An asparagine in a short turn between two strands marked the center of this site, where the antibody's heavy and light chains met around it. It belonged to the target, a TF-B3 domain-containing protein from Nyssa sinensis, possibly represented here by a single domain. All structures and binding changes that follow were computed predictions, not experimental observations.

Target sequence: MNGRELSFKKKLSSTDVNRNLEIPRSRARHLPAGNQTMRVLEQNGRPWLLKCSRRRGGRRYLTDQWRDFVRTVTPRKGDILRFYYSAADVFRLDPLAL

Starting antibody Fv: VH: EVQLQESGPSLVKPSQTLSLTCSVTGDVKDFDPWSWIRKFPGNKLEYMGYIDYDGRTYYHPSLKSRISITRDTSKNQHYLQLSSVTTEDTATYYCANSTYDYWGEGTLVTVSA VL: DIVLTQSPATLSVTPGDSVSLSCRASQSVRRYLHWYQQKSHESPRLLIKYVNKSVSGIPSRFSGSGSGTDFTLSINSVETEDFGMYFCQQSFSSPSTFGGGTKLEIK

Backbone model:
């Protein structure tokens, strides 16, 4: 864990894979305010710049490079992504597990 | 165009601290984190760690007690320090950008009594 | 740590040949597998990222395939500039690790 706290985990839905990832409303911690970018780091430091977009009703989504991530890593419905808070707007992504 | 260049002593004695500088020139927007990688004799590559915009670091677990990566953003430089070196730390040391499209030329550091 | 085993250790070919280099992971790395070339006295050069995604400036004769544990780098019609070392790297699990390399040499 390296002292990092789990911000949220998401079991991917078809909508997450095909559109934008909807961030779970409960237990999401350390998310940036408003429409700010999260720098989400892979294990070797490669970043994904995922915008945390707020929409009607307070729902939040990962947008921008999320589509590029899906095209590149090809996650599937049912895969679980875990986002760990590191610092400021920096997060680390735990690898996909099925 | 971005260029990376490692510099530092080529010979270090056992138990001393290995200190290297990575100097970056060109348009470096969105190139963080900066990583250090080394190549041992026999073509074995080892990922050492990175430093990000905010100065946060990640270190390879086997190096965690001996490694320090720091930076000076005003000089576009980042630094590697590896303490208590042994002959097993003899390697060519590289710096690289976040997407690994750009690497320095590498600098051979020999650890020898 | 995830071990990446590259085979063969050395591959001797004539320019114009098409070749395949293998990288096998000790456990699944999904699509977090990247390929590098390193020629004598040069630094590593990223060829292919995430199994099969192109990198700007890399000739189209380089391509990648595979998933999970078994991956292949293909070079269609090897050119004289292609001789050197080839490494795979996984970025799925910490620590990120590299394979032992394949030396591509002229027959």
């Amino acid at each position: 864990m390296n002292g990092r706290e789990l911000s949220f985990k998401k079991k991917l839905s078809s909508t997450d894979v095909n559109r934008n990832l909807e961030i779970p409303r409960s237990r999401a911690r350390h998310l940036p305010a408003g429409n700010q970018t999260m720098r989400v780091l892979e294990q070797n430091g490669r970043p994904w710049l995922l915008k945390c977009s707020r929409r009607r009703g307070g729902r939040r989504y990962l947008t921008d490079q999320w589509r590029d991530f899906v095209r590149t890593v090809t996650p599937r419905k049912g895969d679980i992504l875990r986002f760990y808070y590191s610092a400021a707007d920096v997060f680390r992504l735990d690898p996909l597990a099925l | 165009e971005v260029q990376l260049q490692e510099s530092g002593p080529s010979l270090v004695k056992p138990s001393q601290t290995l200190s290297l500088t990575c100097s970056v020139t060109g348009d470096v927007k969105d190139f963080d984190p900066w990583s250090w990688i080394r190549k041992f004799p026999g073509n074995k590559l080892e990922y050492m760690g990175y430093i990000d915009y905010d100065g946060r670091t990640y270190y390879h677990p086997s190096l965690k007690s001996r490694i320090s990566i720091t930076r000076d953003t005003s000089k576009n430089q980042h630094y590697l320090q590896l303490s208590s070196v042994t002959t097993e730390d003899t390697a060519t040391y590289y710096c690289a950008n976040s997407t690994y499209d750009y690497w320095g030329e590498g600098t051979l550091v020999t650890v020898s009594a | 740590d995830i071990v990446l085993t590259q085979s063969p250790a050395t591959l001797s070919v004539t320019p114009g040949d098409s070749v395949s280099l293998s990288c096998r992971a000790s456990q699944s790395v999904r699509r977090y597998l990247h390929w590098y070339q390193q020629k004598s006295h040069e630094s590593p050069r990223l060829l292919i990222k995430y199994v099969n995604k192109s990198v700007s400036g890399i000739p189209s004769r380089f391509s990648g395939s595979g998933s999970g544990t078994d991956f292949t780098l293909s070079i269609n019609s090897v050119e004289t500039e292609d001789f050197g070392m080839y490494f795979c790297q996984q970025s799925f699990s910490s620590p990120s690790t590299f394979g032992g390399g394949t030396k591509l040499e002229i027959k």

Heavy- and light-chain residues carry the prefixes H: and L:, and target residues have none. Numbering runs sequentially along each chain, without an antibody numbering scheme.

In the starting model, that asparagine, Asn44, lay against H:Tyr47, H:Tyr50, H:Tyr100 and L:Ser91. The heavy chain also covered the strands bearing Arg39, Leu41 and Pro47, while the light chain reached Glu42, the helix containing Thr72 and Val73, and Pro95 and Leu96. Each round was built on the best design so far and compared with it.

Round 1 changed H:Asp52 to Glu in CDR-H2, and this was predicted to be tolerated, with no clear gain or loss. The aspartate had formed a salt bridge with Arg39. The longer glutamate paired instead with Arg4 and Arg92 and hydrogen-bonded to Ser86, apparently an even trade. The starting design was retained.

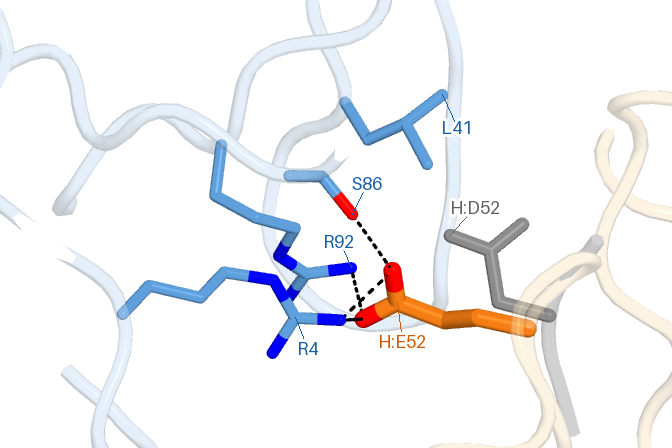
H:Asp52 to Glu near Arg4, Leu41, Ser86 and Arg92, with the old binder laid onto the new pose; in close-ups the old side chain is gray, the new one orange and target residues blue. Each close-up shows one of several predicted models, with close polar atoms joined by dashes; the discussion ignores those that don't recur across predictions.

Round 2 combined L:Arg30 to Val with L:Tyr50 to Glu. The predicted effect was strongly negative, and the pair was dropped. The arginine had paired with Asp79, and the tyrosine had hydrogen-bonded to Glu42 while lying against Arg46, Thr72 and Val73. The variant could not be placed reliably, but valine cannot form a salt bridge, and a glutamate might repel Glu42.

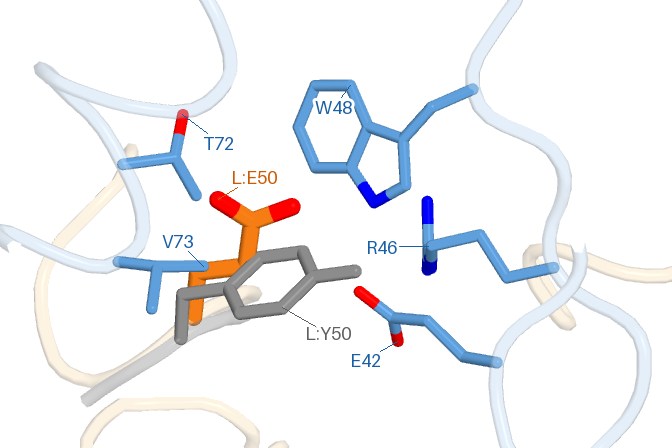
L:Tyr50 to Glu, laid onto the earlier pose near Glu42, Arg46, Trp48, Thr72 and Val73.

In round 3, L:Ser94 to Arg in CDR-L3 was expected to hurt badly. The serine had only grazed Gln43, and the variant had no dependable binding geometry. A long, positive side chain may have been hard to accommodate near Arg4 and Arg92. Serine stayed.

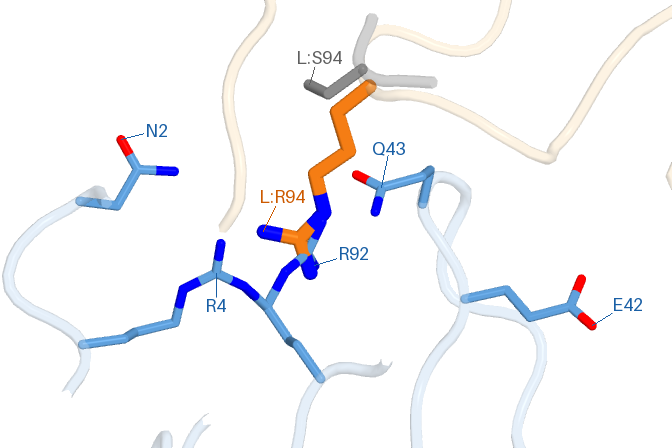
L:Ser94 to Arg, laid onto the earlier pose near Arg4, Gln43 and Arg92.

Round 4 tried H:Tyr53 to Lys in CDR-H2, which was predicted to be advantageous and gave a new best design so far. The tyrosine had rested against Arg39, whereas the lysine only brushed Arg39, Asp89 and Val90. H:Asp52 also lost its salt bridge to Arg39, so the contacts did not explain the gain.

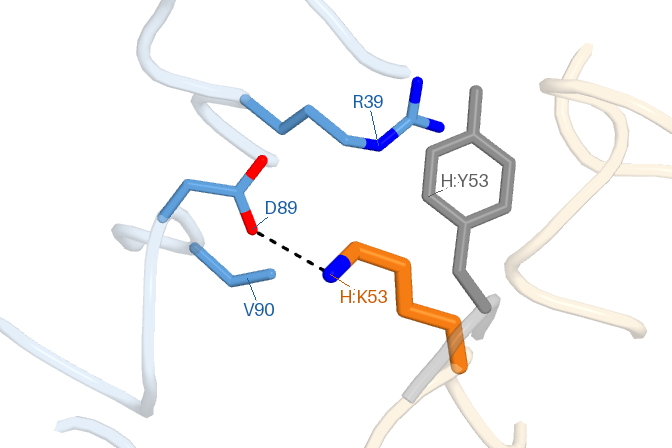
H:Tyr53 to Lys beside Arg39, Asp89 and Val90.

Round 5 paired H:Asp30 to Lys with H:Lys53 to Asn. The predicted effect was negative, and neither was kept. In the best design so far, H:Asp30 of CDR-H1 had formed a salt bridge with Arg39, but neither new residue held a steady target contact. Reversing the charge beside an arginine was a plausible cause, though it was not tested alone.

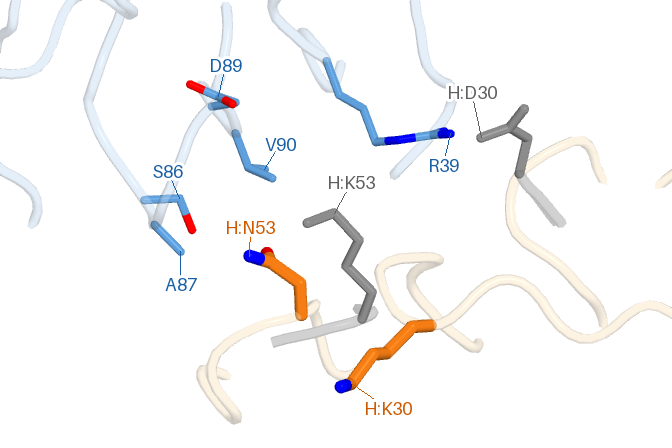
H:Asp30 to Lys and H:Lys53 to Asn, with Arg39, Asp89 and Val90.

Round 6 brought together H:Lys53 to Tyr, H:Asp54 to His and L:Arg31 to Gln. The set was expected to help and was carried forward. H:Asp54 had sat close to the like-charged Asp89, whereas histidine hydrogen-bonded to it and nestled against Ala87, Ala88 and Val90. L:Gln31 stayed against Val73 and Thr74 without the arginine's hydrogen bond to the Thr72 backbone, and the restored tyrosine made no lasting contact. Relief of charge repulsion was a reasonable explanation, but no single mutation could be credited.

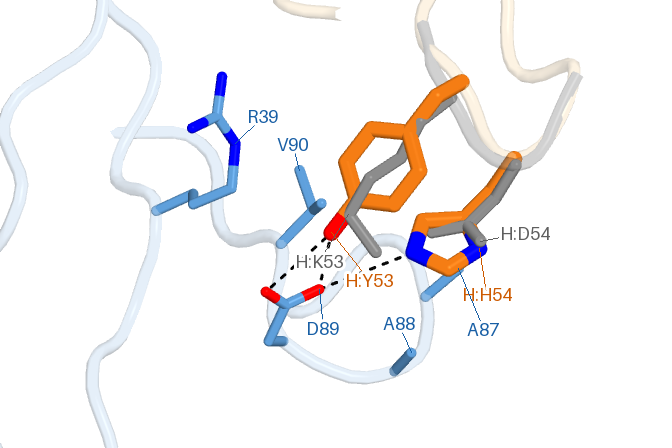
H:Asp54 to His and H:Lys53 to Tyr, with Arg39, Ala87, Ala88, Asp89 and Val90.

Round 7 changed H:Asp32 to Phe and H:Pro33 to Phe in CDR-H1. These were predicted to be very damaging and were discarded. H:Phe32 lay against Arg39, Pro47 and Leu49, where aspartate had made only glancing contact, and H:Phe33 met Leu41 and Gly45 as proline had. The added contact did not explain the loss, though removing an acid near Arg39 or a loop-stiffening proline might have.

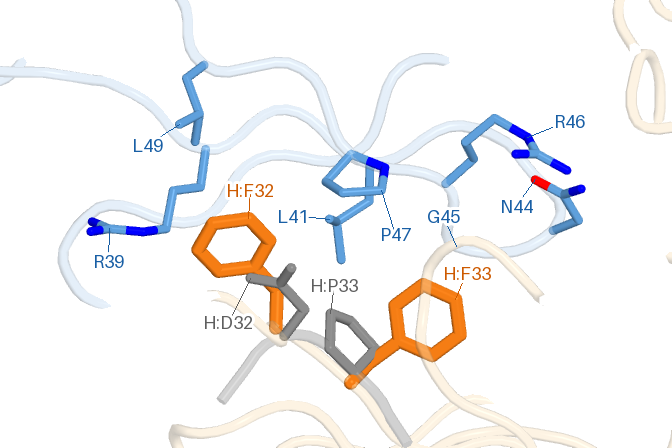
H:Asp32 to Phe and H:Pro33 to Phe, with Arg39, Leu41, Gly45, Pro47 and Leu49.

In round 8, H:Ser98 to Gln in CDR-H3 had a negative predicted effect. The serine had sat against Pro47, but glutamine found no stable partner. Its neighbors suffered too: H:Thr99 lost its backbone hydrogen bond to Arg46, and H:Tyr100 lost contact with that arginine. The substitution seemed to unsettle the loop, and serine was kept.

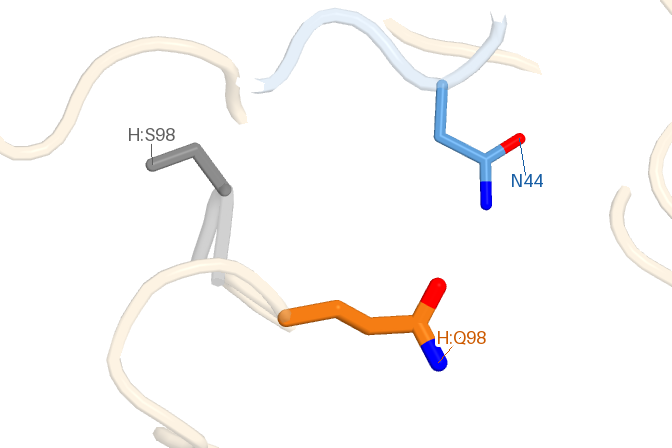
H:Ser98 to Gln near Asn44, with the old binder laid onto the new pose.

Round 9 introduced L:Tyr32 to Arg and L:Ser96 to Ala, a pair expected to hurt severely. Arginine touched Glu42 and Val73 as tyrosine had, without forming a salt bridge, while alanine settled against Gln43 and Asn44, the latter only brushed by serine. The contacts left the loss largely unexplained, although a charged side chain may have suited the partly hydrophobic surface around Val73 poorly. Both were rejected.

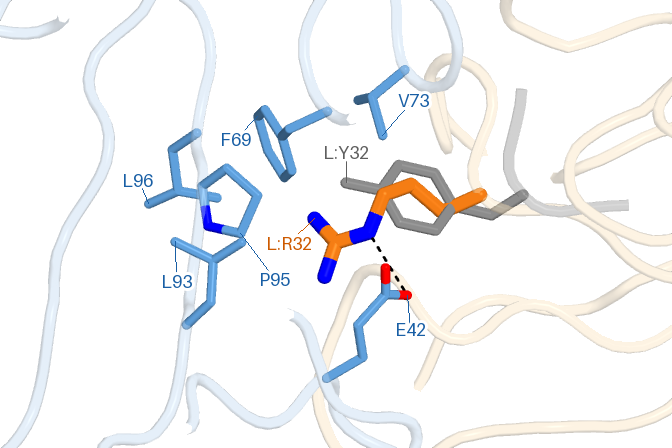
L:Tyr32 to Arg among Glu42, Phe69, Val73, Leu93 and Pro95.

Round 10 made the mutations H:Asp52 to Glu and H:Tyr53 to Phe. Their predicted effect was positive, and this became the best design so far. The aspartate now only skimmed Ser86 and Val90, whereas glutamate reached far enough to hydrogen-bond to Ser86, pair with Arg4 and touch Leu41. Neither ring at H:53 engaged the target steadily. Because the glutamate alone had been neutral in round 1, the gain may have depended on the phenylalanine or on the mutations adopted since.

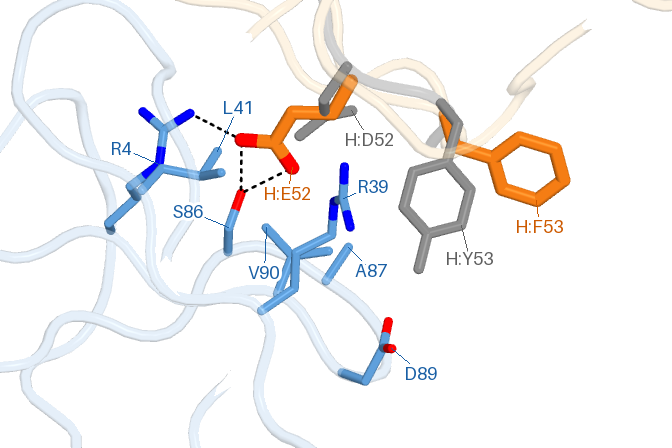
H:Asp52 to Glu and H:Tyr53 to Phe, with Arg4, Arg39, Leu41, Ser86 and Val90.

In round 11, H:Phe31 to Tyr together with H:Tyr100 to Leu was predicted to be highly damaging, and neither was adopted. H:Phe31 had scarcely reached Arg39, and its replacement had no steady contact. H:Tyr100 had lain against Asn44 and hydrogen-bonded to its backbone. Leucine did neither, and H:Tyr47 lost its own hold on Asn44, so disruption of this central cluster seemed the likelier cause.

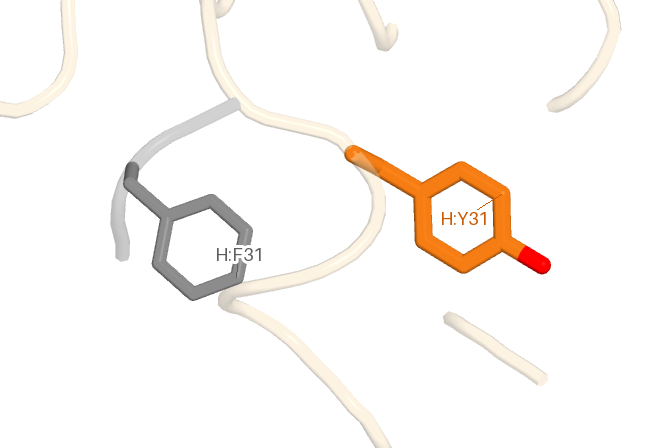
H:Phe31 to Tyr, with the old binder laid onto the new pose and no target residue close enough to draw.

Round 12 joined H:Phe31 to Asp with L:Tyr50 to His. The combination was predicted to be advantageous and replaced the best design so far. The smaller histidine in CDR-L2 preserved the hydrogen bond to Glu42 and the contacts with Trp48 and Thr72, while giving up Arg46 and Val73. Nearby, L:Arg30 gained contact with Arg76 and Ala97, and L:Tyr32 with Leu93, although H:Glu52 lost its salt bridge to Arg4. H:Asp31 had no steady partner. The light chain may have settled more comfortably, but the two contributions could not be separated.

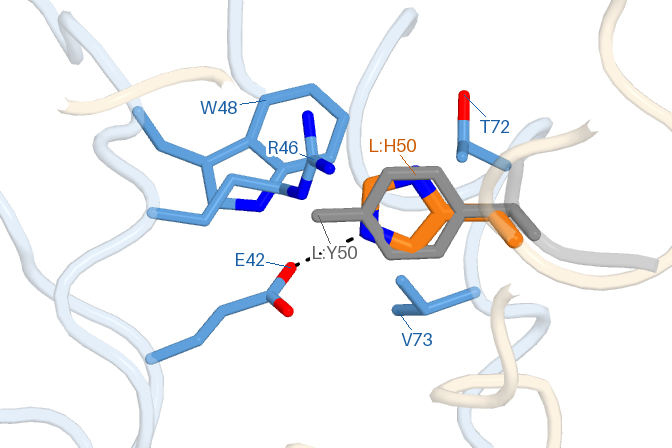
L:Tyr50 to His among Glu42, Arg46, Trp48, Thr72 and Val73.

Round 13 comprised H:Tyr50 to Asp, L:Arg30 to Tyr and L:Phe92 to Trp. The predicted effect was sharply negative, and all were abandoned. H:Tyr50 had covered Leu41 and Gly45, L:Arg30 had paired with Asp79, and L:Phe92 had rested on Pro95, Leu96 and Ala97. With no trustworthy model of the complex, a charge against leucine, a lost salt bridge and an oversized ring all remained possible causes.

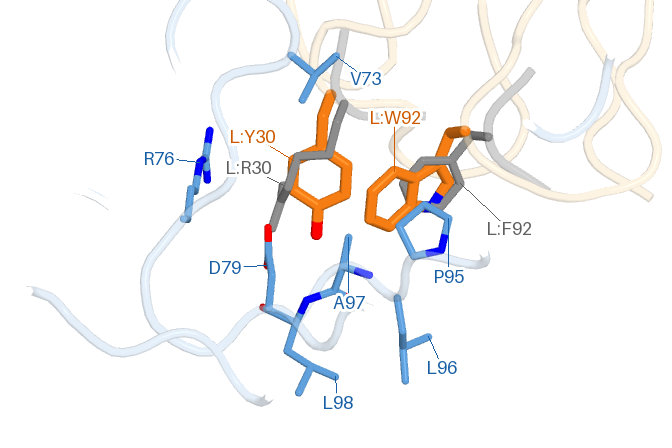
L:Arg30 to Tyr and L:Phe92 to Trp, laid onto the earlier pose near Arg76, Asp79, Pro95, Leu96 and Ala97.

Round 14 tested H:Thr99 to Leu, which was expected to hurt greatly and was not kept. Threonine had hydrogen-bonded to Arg46 through its backbone, and the variant's position on the target was uncertain. Leucine has the same backbone atoms, so its bulkier, nonpolar side chain may have disturbed how CDR-H3 presented them.

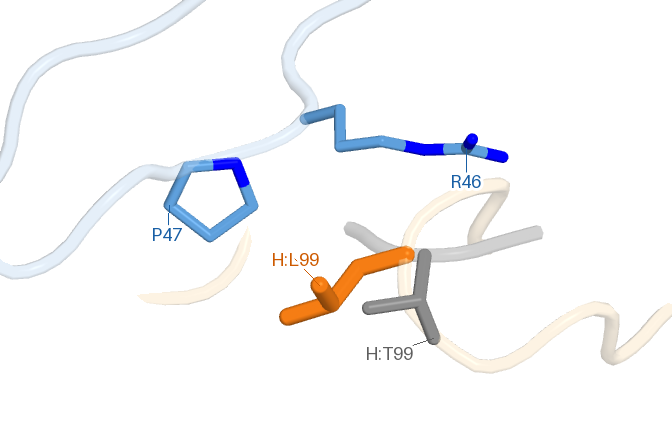
H:Thr99 to Leu beside Arg46 and Pro47.

In round 15, H:Ser98 to Thr was predicted to be severely damaging, so serine again remained. It had fitted against Pro47, while the variant yielded no reliable complex. Threonine adds only a methyl group yet fared worse than the larger glutamine had in an earlier background, suggesting a tight spot where branching near the backbone was especially awkward.

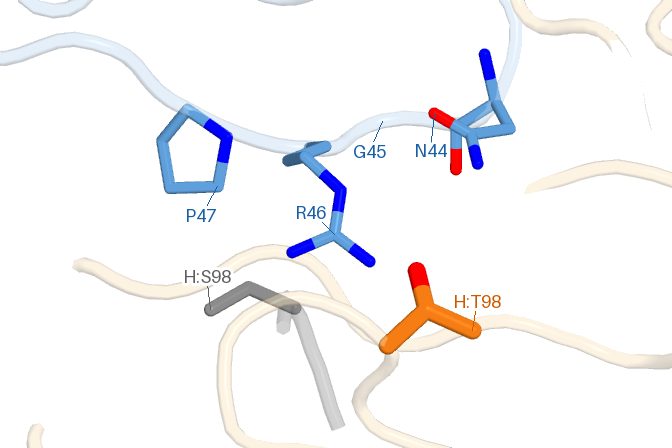
H:Ser98 to Thr, laid onto the earlier pose near Asn44, Gly45, Arg46 and Pro47.

Round 16 combined H:Glu52 to Tyr, L:Gln31 to Arg and L:His50 to Tyr. The predicted effect was strongly negative, and the set was dropped. H:Tyr52 lay against Leu41 and Val90 but lacked the glutamate's hydrogen bond to Ser86. The light-chain reversions restored the bond from L:Arg31 to the Thr72 backbone and the contact of L:Tyr50 with Val73, while L:Arg30 lost Ala97 and L:Tyr32 lost Leu93. Either losing the acid or undoing the earlier light-chain mutations could have been responsible.

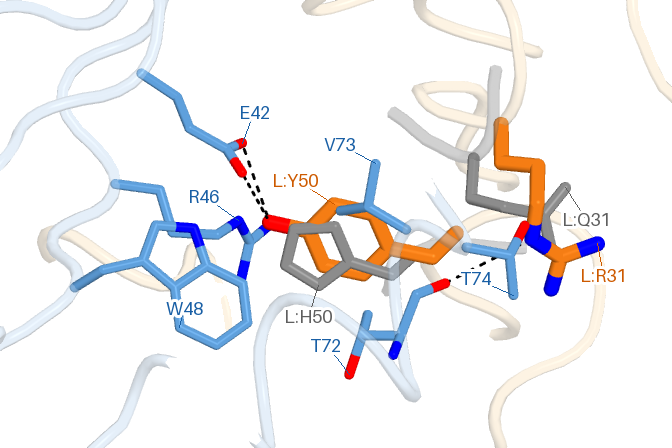
L:His50 to Tyr and L:Gln31 to Arg, with Glu42, Trp48, Thr72, Val73 and Thr74.

Round 17 changed H:Tyr100 to Ser, which was expected to hurt substantially. The tyrosine had lain against Asn44 and bonded to its backbone, and without it the antibody could not be positioned with confidence. Serine has a hydroxyl but little reach, and leucine in round 11 had bulk but no hydroxyl, suggesting that the position needed both. Tyrosine stayed.

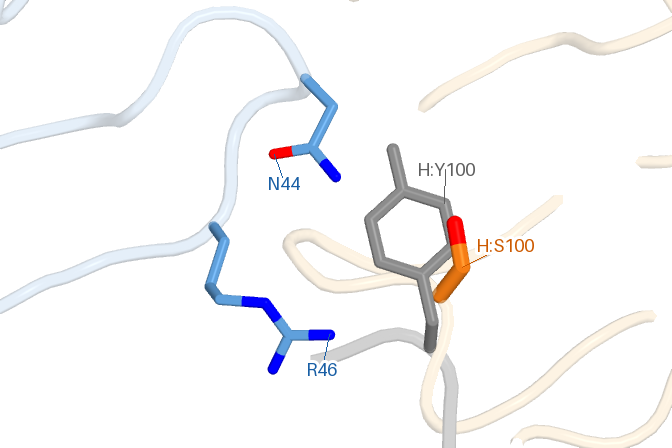
H:Tyr100 to Ser, laid onto the earlier pose near Asn44 and Arg46.

Round 18 paired H:Glu52 to Asp with L:Ser91 to His. They were predicted to be very damaging and were rejected. The glutamate had bonded to Ser86, and the serine had tucked against Asn44 while hydrogen-bonding to Glu42 and, backbone to backbone, to Gln43. No dependable arrangement emerged. Since aspartate had been workable at H:52 earlier, crowding by the histidine was the more plausible cause.

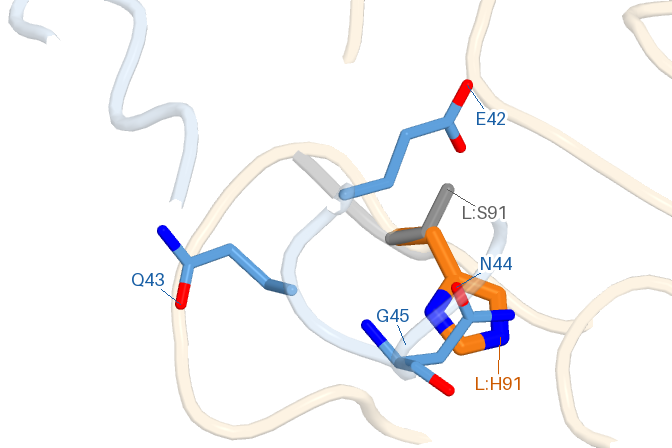
L:Ser91 to His, laid onto the earlier pose near Glu42, Gln43, Asn44 and Gly45.

The best design overall was the one from round 12. Relative to the start, it carried H:Phe31 to Asp, H:Asp52 to Glu, H:Tyr53 to Phe, H:Asp54 to His, L:Arg31 to Gln and L:Tyr50 to His. Its predicted binding was far better, and its interface was modeled with confidence.

Final antibody Fv: VH: EVQLQESGPSLVKPSQTLSLTCSVTGDVKDDDPWSWIRKFPGNKLEYMGYIEFHGRTYYHPSLKSRISITRDTSKNQHYLQLSSVTTEDTATYYCANSTYDYWGEGTLVTVSA VL: DIVLTQSPATLSVTPGDSVSLSCRASQSVRQYLHWYQQKSHESPRLLIKHVNKSVSGIPSRFSGSGSGTDFTLSINSVETEDFGMYFCQQSFSSPSTFGGGTKLEIK

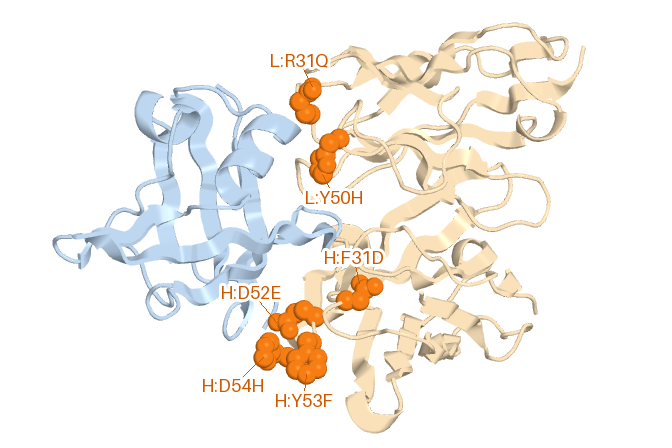
The whole final complex, with the target pale blue, the binder pale orange and side chains that differ from the start as orange spheres.

For this target, the predictions favored a close, polar fit around the Asn44 turn. H:Tyr47 and H:Tyr100 supplied rings and hydrogen bonds to its backbone, with L:Gln89 and the small L:Ser91 and L:Ser96 alongside. Serine at H:98 and threonine at H:99 suited the Arg46 and Pro47 strand. Flanking this center, the favored designs kept H:Pro33 and H:Tyr50 over Leu41 and Gly45, L:Tyr32 against Val73 and Leu93, and L:Phe92 against Pro95 and Leu96.

At the edges, the predictions favored matched charges and hydrogen bonds, although most of this evidence came from combined mutations. The preferred arrangement had aspartates at H:30 and H:32 near Arg39, glutamate at H:52 reaching Ser86, histidine instead of an acid at H:54 near Asp89, and arginine at L:30 facing Asp79. Histidine at L:50 bonded to Glu42, with neutral glutamine at L:31 beside Val73 and Thr74. The predictions argued against enlarging H:98, H:99 or L:94, replacing H:Tyr100, and probably crowding L:91 or placing like charges together. Extra contact alone was a poor guide, as the added aromatic rings in CDR-H1 showed.